Q: What is the target, and where does the binder sit on it?

A: It is a Staphylococcus pathogenicity island protein, or possibly one domain of it. The site is a largely helical surface where hydrophobic side chains lie alongside polar and charged ones.

Q: Here is the target sequence: MNWNKEDLLCEFEVLKDKINDVLTAHTWHGDDMYRFKDLTNNNAREHYVMGYIESRIQHEQTTDLLTMYLERFDSLTAQFSKLLEKEKNASPQAGKQNDDAQNKIFK

And here is the starting design, an 80-residue helical minibinder: SDIDAYRGLLIATYEFLFEFALQEFYERRVAQGASEEEARAVIEEFEALFEEVAEAFQNGEISQQEFQRAVDGYKEALRQ

Predicted complex (target, then binder):
Amino acid sequence: MNWNKEDLLCEFEVLKDKINDVLTAHTWHGDDMYRFKDLTNNNAREHYVMGYIESRIQHEQTTDLLTMYLERFDSLTAQFSKLLEKEKNASPQAGKQNDDAQNKIFK
Amino acid sequence: SDIDAYRGLLIATYEFLFEFALQEFYERRVAQGASEEEARAVIEEFEALFEEVAEAFQNGEISQQEFQRAVDGYKEALRQ
């Protein structure tokens, strides 16, 4: 078994869970902040104004987390590409030619 | 928008994980005596299924939970 592949899978699972949590929190905030379809009544306007500070902070946090997770994703994919290169060089035979196209990321 | 970016990143992360499940399926089925063509045909079907639900999720046509459940179901089917 390749311990490096298993480690990378675990890191991608952690990243997935973190992105899920941020998207969930962002969705909940949007549902609360914009629960009125428009600002045609005083209650809708008051709710929107009262939530401004929290929404600005939420937006800043979400932007920072997205940036961090994009950097993490790029780092993990780079590590995976190095792993694939090592596996290709370790098994250069005929089965490799047929399976290398399948062993690369199918996307 | 930020939500579109998060959806896209989530899809990319799930897709990367799904590729591992497809590779494990391929290796197992060939080791069990399936032809490479038969294993590849199944992989292509599941890739198409993933692409459909990912596009639906990106476009807001299904929820985050619905997307997650679909992909988890495909991974479980690949383990059979």

What is the evidence for comparing its mutants?

A: Structures and outcomes alike are computed, not measured, with each substitution's effect inferred from a modelled interface. Each mutant is made from, and compared with, the best design so far, the incumbent.

Q: Binder Glu19 rests against target Ile105, while binder Gln64 hydrogen-bonds to target Asn20 and Thr24 and touches Leu23. If we make p.Glu19Trp and p.Gln64Leu, do we lose predicted affinity?

A: Yes, predicted affinity falls sharply, and the binder has no reliable placement. Leucine cannot make glutamine's hydrogen bonds, but the bulky tryptophan could also be responsible.

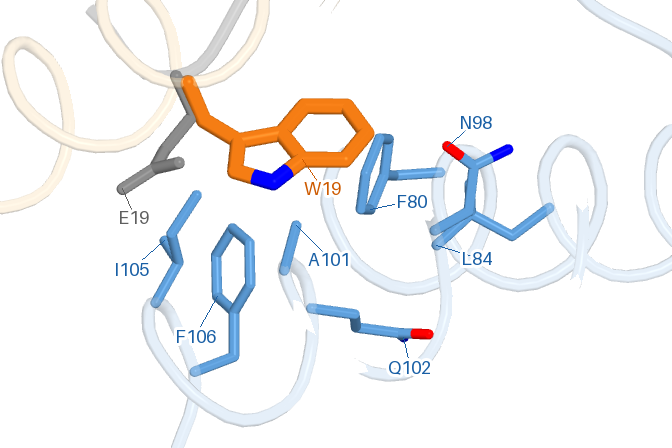
Binder p.Glu19Trp, with the old side chain gray, the new one orange, and target residues including Phe80, Ile105 and Phe106 blue. These views use one predicted model apiece and draw its polar contacts as dashes; the discussion ignores those that don't recur across predictions.

Q: Binder Phe20 lies against target Lys5, Leu9 and Phe80, and binder Lys75 forms a salt bridge with target Glu13. Hypothetically, would p.Phe20Ala with p.Lys75His make binding worse or better?

A: Much worse, in the prediction, with no dependable pose. Alanine probably lacks the reach, and mostly neutral histidine is a poor salt-bridge partner; their effects cannot be separated.

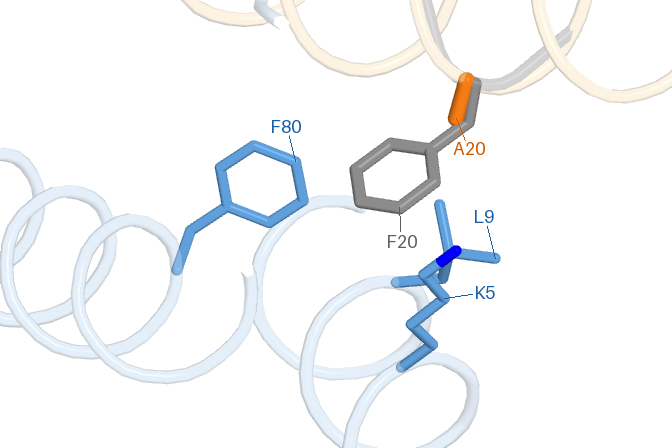
Binder p.Phe20Ala, overlaid on the incumbent's pose, with target Lys5, Leu9 and Phe80.

Q: Back to binder Glu19, beside target Ile105, and binder Gln64, bonded to target Asn20 and Thr24. Does p.Glu19Tyr with p.Gln64Thr improve binding?

A: No, predicted binding is far worse, and the complex is uncertain. Threonine can hydrogen-bond but may be too short here, though again an aromatic residue arrives at position 19 simultaneously.

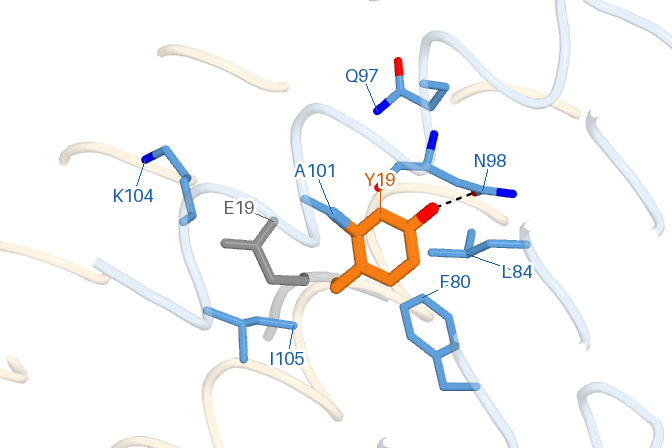
Binder p.Glu19Tyr with target residues including Phe80, Lys104 and Ile105.

Q: Binder Leu17, in helix 1, nestles against target Phe12, Glu13 and Lys16. Is p.Leu17Asn predicted to be the better binder?

A: No, predicted far worse, without a trustworthy pose. A polar amide probably cannot replace leucine against an aromatic ring and the carbon stems of charged side chains.

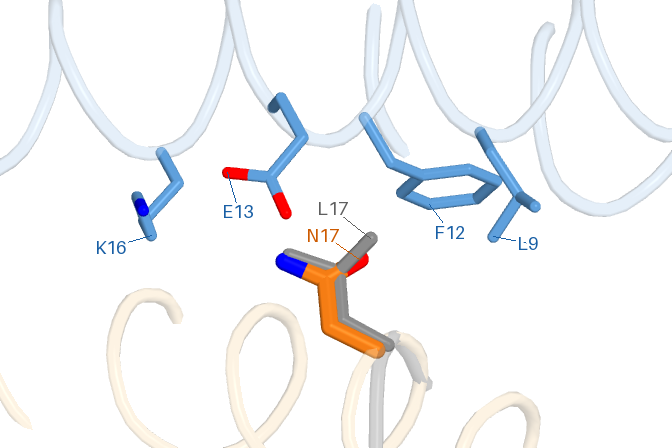
Binder p.Leu17Asn, overlaid on the incumbent's pose, with target Phe12, Glu13 and Lys16.

Q: Binder Tyr6 touches target Val22, Thr62 and Leu66, hydrogen-bonding to the backbone of Thr62 and Leu66. Binder Phe16 meets target Phe12, Phe80 and Ile105. Do p.Tyr6Phe and p.Phe16Leu together cost affinity?

A: Yes, computed affinity drops steeply, and no clear arrangement emerges. Losing the tyrosine hydroxyl, the aromatic packing at position 16, or both could explain it.

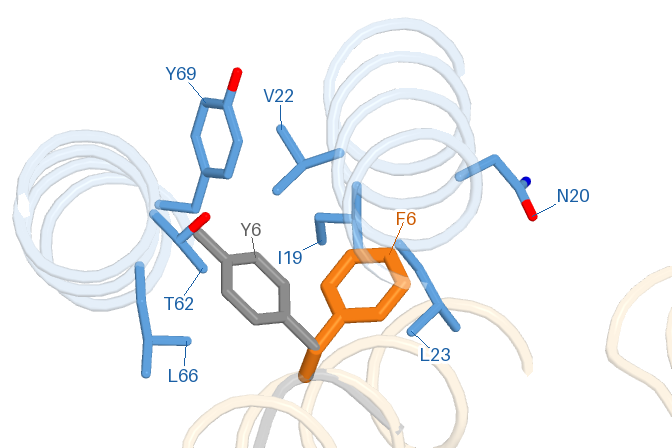
Binder p.Tyr6Phe, overlaid on the incumbent's pose, with target Val22, Thr62 and Leu66.

Q: Binder Arg7 in helix 1 and Phe57 in helix 2 only graze target Leu23. Would p.Arg7His with p.Phe57Asn make binding worse or better?

A: Far worse, as modelled, with the binder's position unresolved. Such slight contacts hardly explain that; perhaps the binder's own fold suffers.

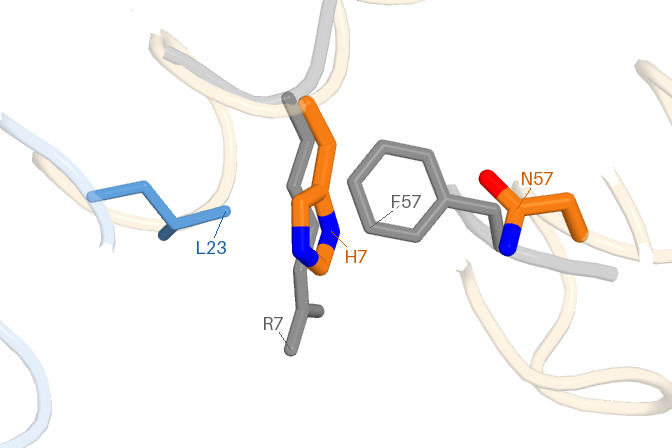
Binder p.Arg7His and p.Phe57Asn with target Leu23.

Q: Binder Leu10 presses against target Ile19 and Asn20. Does p.Leu10Asp improve binding?

A: No, it makes predicted binding much worse and leaves no credible pose. Burying a carboxylate against isoleucine would likely strip away its water without providing a compensating charge.

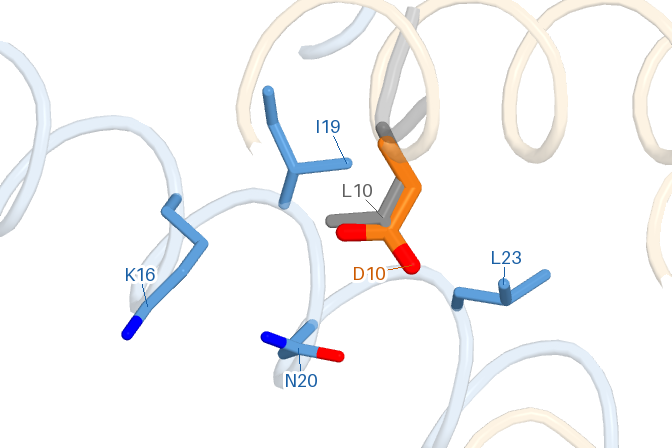
Binder p.Leu10Asp, overlaid on the incumbent's pose, with target Ile19 and Asn20.

Q: Binder Thr13 sits against target Lys16. Is p.Thr13Trp predicted to bind better?

A: No, predicted far worse, and its contacts cannot be assigned. Tryptophan is probably too large for this spot in the middle of helix 1's binding face.

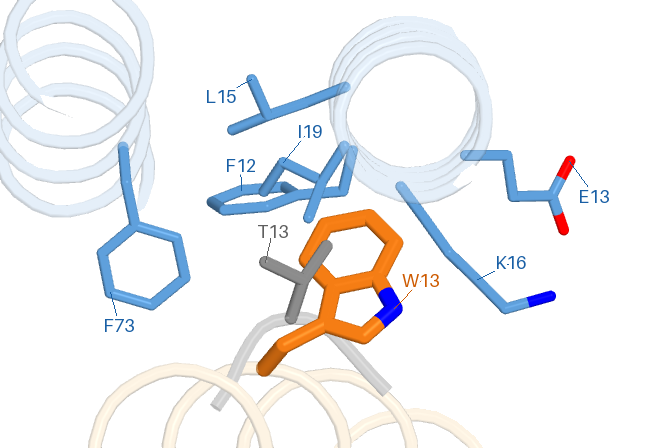
Binder p.Thr13Trp with target residues including Phe12, Lys16 and Phe73.

Q: Binder Glu36, in helix 2, has no consistent contact with the target. If we make p.Glu36His, do we lose affinity?

A: Yes, expected affinity falls a long way, and the placement becomes unreliable. The contacts do not explain this result.

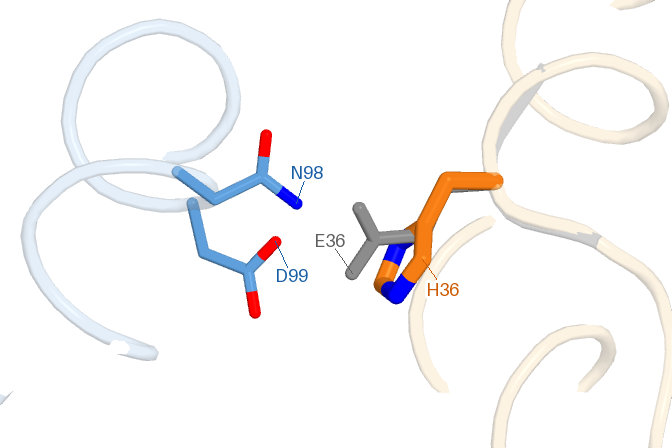
Binder p.Glu36His, overlaid on the incumbent's pose, with target Asn98 and Asp99.

Q: Binder Ile43, also in helix 2, likewise lacks a regular target partner. Hypothetically, would p.Ile43Met make binding worse or better?

A: Neither; predicted binding is about the same. Methionine makes no lasting contact either, although binder Tyr6 now touches target Leu23. A hydrophobic swap outside the interface seems tolerated, and the starting design remains the incumbent.

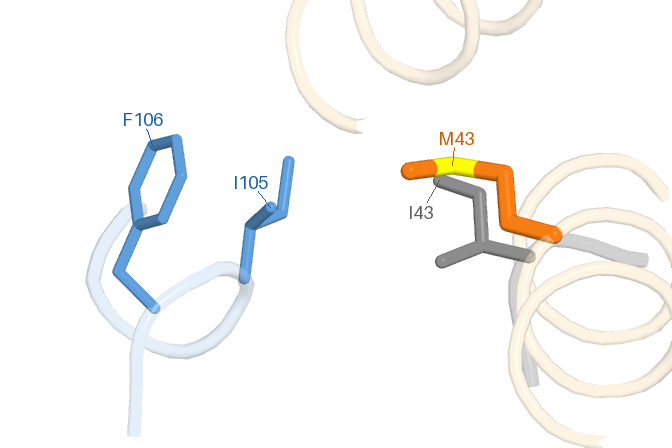
Binder p.Ile43Met with target Ile105 and Phe106.

Q: Take binder Tyr6 again, with its packing against target Val22, Thr62 and Leu66 and its hydrogen bonds to the backbone. Does p.Tyr6Ile improve binding?

A: Yes, predicted binding improves, and this mutant becomes the incumbent. Ile6 meets target Val22, Leu23, His26 and Leu66. The hydrogen bonds disappear, as does binder Ala5's contact with target Leu66, so a compact, branched hydrophobe apparently fits well enough to outweigh those losses.

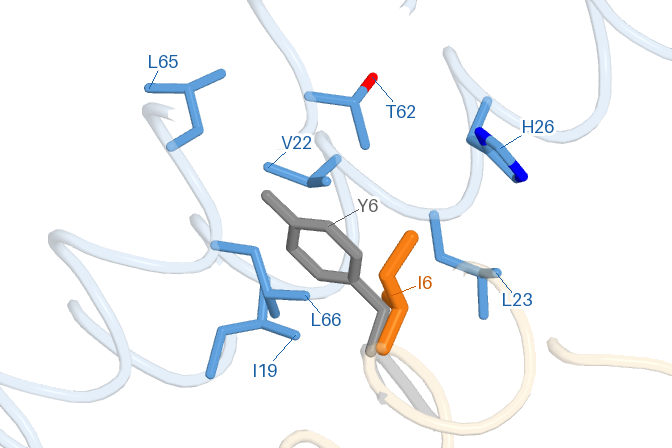
Binder p.Tyr6Ile with target residues including Val22, Leu23, His26 and Leu66.

Q: From helix 3, binder Gln64 hydrogen-bonds to target Thr24 and to both the side chain and backbone of Asn20, and touches Leu23. Is p.Gln64Asn predicted to be the better binder?

A: No, predicted worse. Asn64 keeps target Leu23 and the Asn20 side chain but loses the backbone and Thr24 bonds. Binder Gln68 also bonds to target Asn20, while binder Tyr14 stops doing so. The amide, one carbon shorter, probably cannot span the same network.

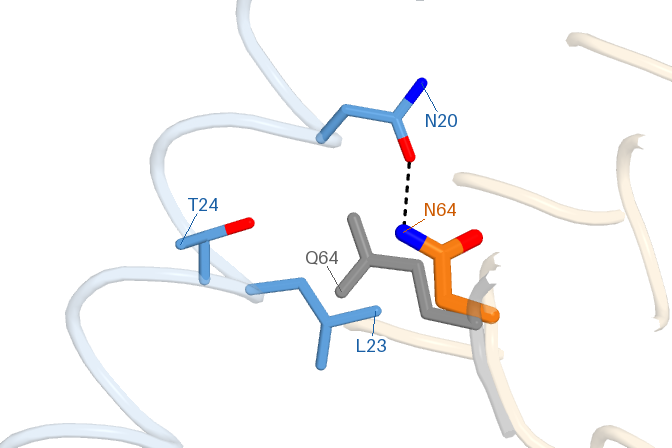
Binder p.Gln64Asn with target Asn20, Leu23 and Thr24.

Q: Binder Leu9 sits among target Ile19, Tyr69, Leu70 and Phe73, and binder Leu17 against target Phe12, Glu13 and Lys16. If we make p.Leu9Gln and p.Leu17Glu, do we lose affinity?

A: Yes, modelled affinity falls greatly, with no convincing pose. Either could be responsible: glutamine brings polarity into a hydrophobic cluster, and glutamate may repel target Glu13.

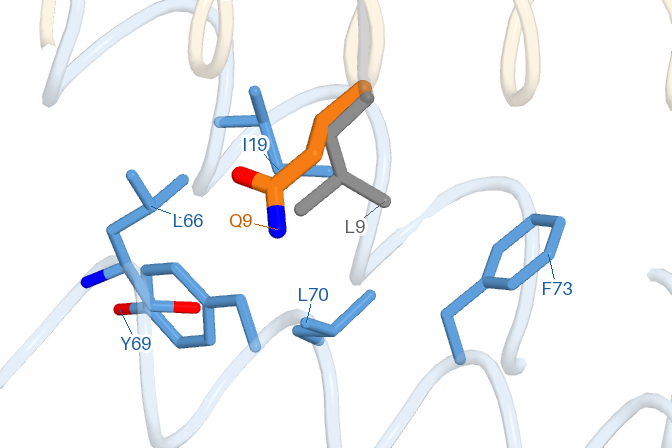
Binder p.Leu9Gln, overlaid on the incumbent's pose, with target Ile19, Tyr69, Leu70 and Phe73.

Q: Binder Asp2, at the start of helix 1, hydrogen-bonds to target His59 in the incumbent. Would p.Asp2Asn make binding worse or better?

A: Better, by prediction, so Asn2 joins Ile6 in the incumbent. It loses that hydrogen bond and only brushes target His26, His59, Thr62, Thr63 and Leu66. A neutral amide may be easier to accommodate at this edge, but the contacts offer no clear explanation.

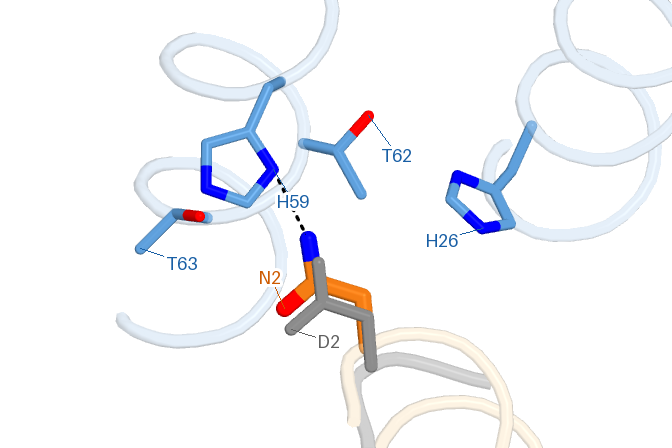
Binder p.Asp2Asn with target His26, His59, Thr62 and Thr63.

Q: Binder Glu36 still has no stable target contact. Does p.Glu36Val improve binding?

A: No, it is predicted to be roughly neutral and is not carried forward. Valine finds no steady partner either, which suggests that the negative charge here is dispensable in this incumbent.

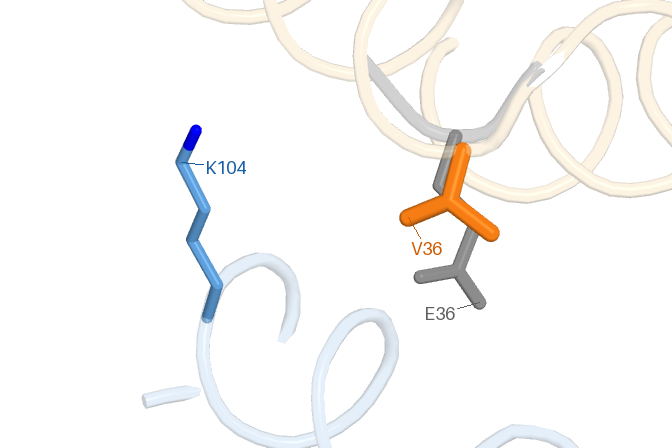
Binder p.Glu36Val with target Lys104.

Q: Binder Leu9 contacts target Ile19, Leu66, Tyr69, Leu70 and Phe73, whereas binder Gln68 just skims target Asn20. Is the mutant with p.Leu9Ser and p.Gln68His predicted to bind better?

A: No, predicted far worse, and it cannot be placed reliably. Small, polar serine would probably leave the hydrophobic cluster unfilled, although the histidine may contribute.

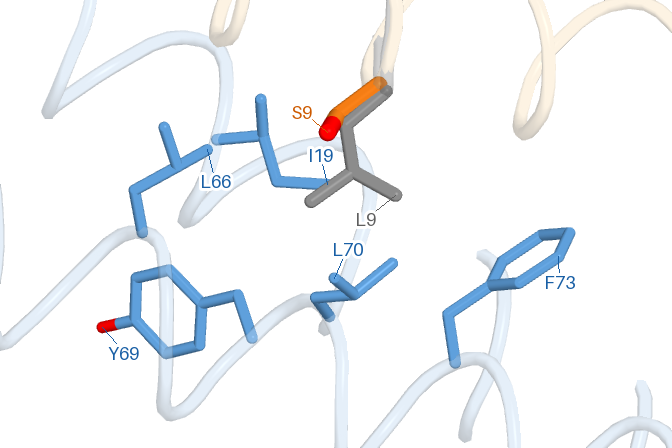
Binder p.Leu9Ser, overlaid on the incumbent's pose, with target Ile19, Leu66, Tyr69, Leu70 and Phe73.

Q: Binder Phe20 currently leans on target Lys5 and Leu9. If we make p.Phe20Asp, do we lose affinity?

A: Yes, predicted affinity plunges, leaving the pose in doubt. Aspartate may be too short to preserve the packing or to carry its charge clear of target Leu9.

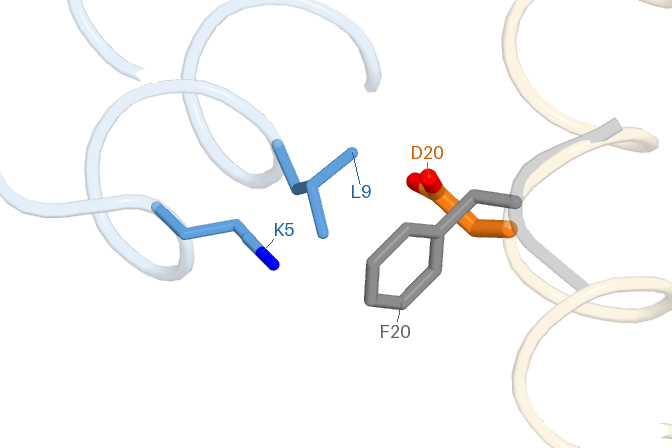
Binder p.Phe20Asp, overlaid on the incumbent's pose, with target Lys5 and Leu9.

Q: Binder Asn2 lightly touches the target around His59, and binder Phe57 now rests on target Leu23. Hypothetically, would p.Asn2Ser with p.Phe57Tyr make binding worse or better?

A: Much worse, computationally, with no well-defined complex. The added hydroxyl may be unwelcome beside target Leu23, or serine may suit the edge poorly; neither substitution is isolated.

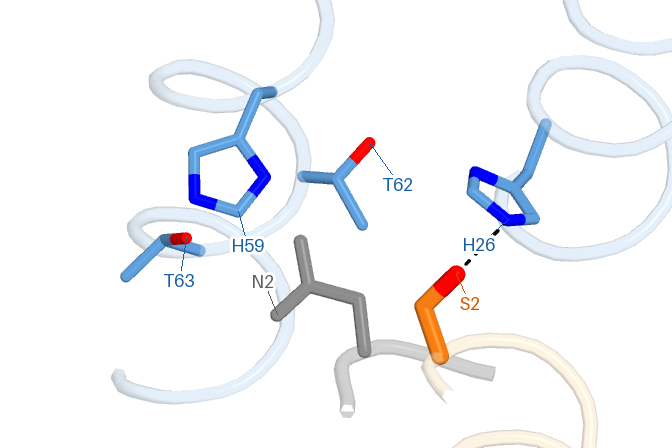
Binder p.Asn2Ser with target His26, His59, Thr62 and Thr63.

Q: Binder Tyr14 lies along target Lys16 and hydrogen-bonds to Asn20, while binder Phe20 contacts target Lys5 and Leu9. Does p.Tyr14Asn with p.Phe20Glu improve binding?

A: Yes, predicted binding improves, making this the incumbent. Glu20 forms a salt bridge with target Lys5 and lies against target Leu9 and Phe80. Asn14 keeps the contact with target Lys16, and binder Gln68 takes over hydrogen bonding to target Asn20. Meanwhile, binder Ile6 loses target Val22, and binder Lys75 comes near the like-charged target Lys16. Glutamate's extra carbon may allow packing and charge pairing that aspartate cannot manage, but neither substitution can be credited alone.

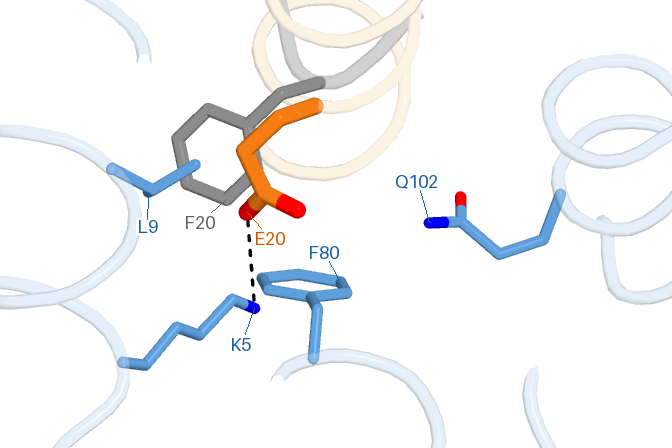
Binder p.Phe20Glu with target Lys5, Leu9, Phe80 and Gln102.

Q: Which design ranks best overall?

A: The one carrying p.Asp2Asn, p.Tyr6Ile, p.Tyr14Asn and p.Phe20Glu. It is predicted to bind far better than the start, with a confidently modelled interface. Its sequence is: SNIDAIRGLLIATNEFLFEEALQEFYERRVAQGASEEEARAVIEEFEALFEEVAEAFQNGEISQQEFQRAVDGYKEALRQ

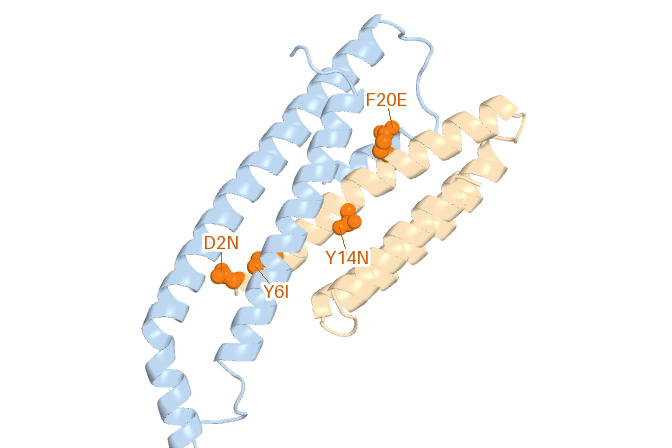
The final complex, with the target pale blue, the binder pale orange, and side chains that differ from the start as orange spheres.

Q: What does this target want from a binder?

A: The predictions favor a largely hydrophobic face on helix 1. Binder Ile6 fits against target Leu23, His26 and Leu66, binder Leu9 fills the cluster around target Ile19 and Phe73, and binder Leu10 and Leu17 cover target Ile19 and Phe12 respectively. Binder Phe16 meets target Phe12 and Phe80, and position 13 favors compact threonine over tryptophan. The evidence for positions 9 and 16 comes only from paired substitutions.

Around that face, they favor polar side chains with enough reach: binder Gln64 for target Asn20 and Thr24 and, less certainly, binder Glu20 for target Lys5 and binder Lys75 for target Glu13. Asparagine is preferred to aspartate at binder position 2, and Phe57 seems worth keeping beside target Leu23.

They disfavor short polar or charged replacements for the interface leucines, great bulk at binder position 13, and shortened side chains at positions 20 and 64.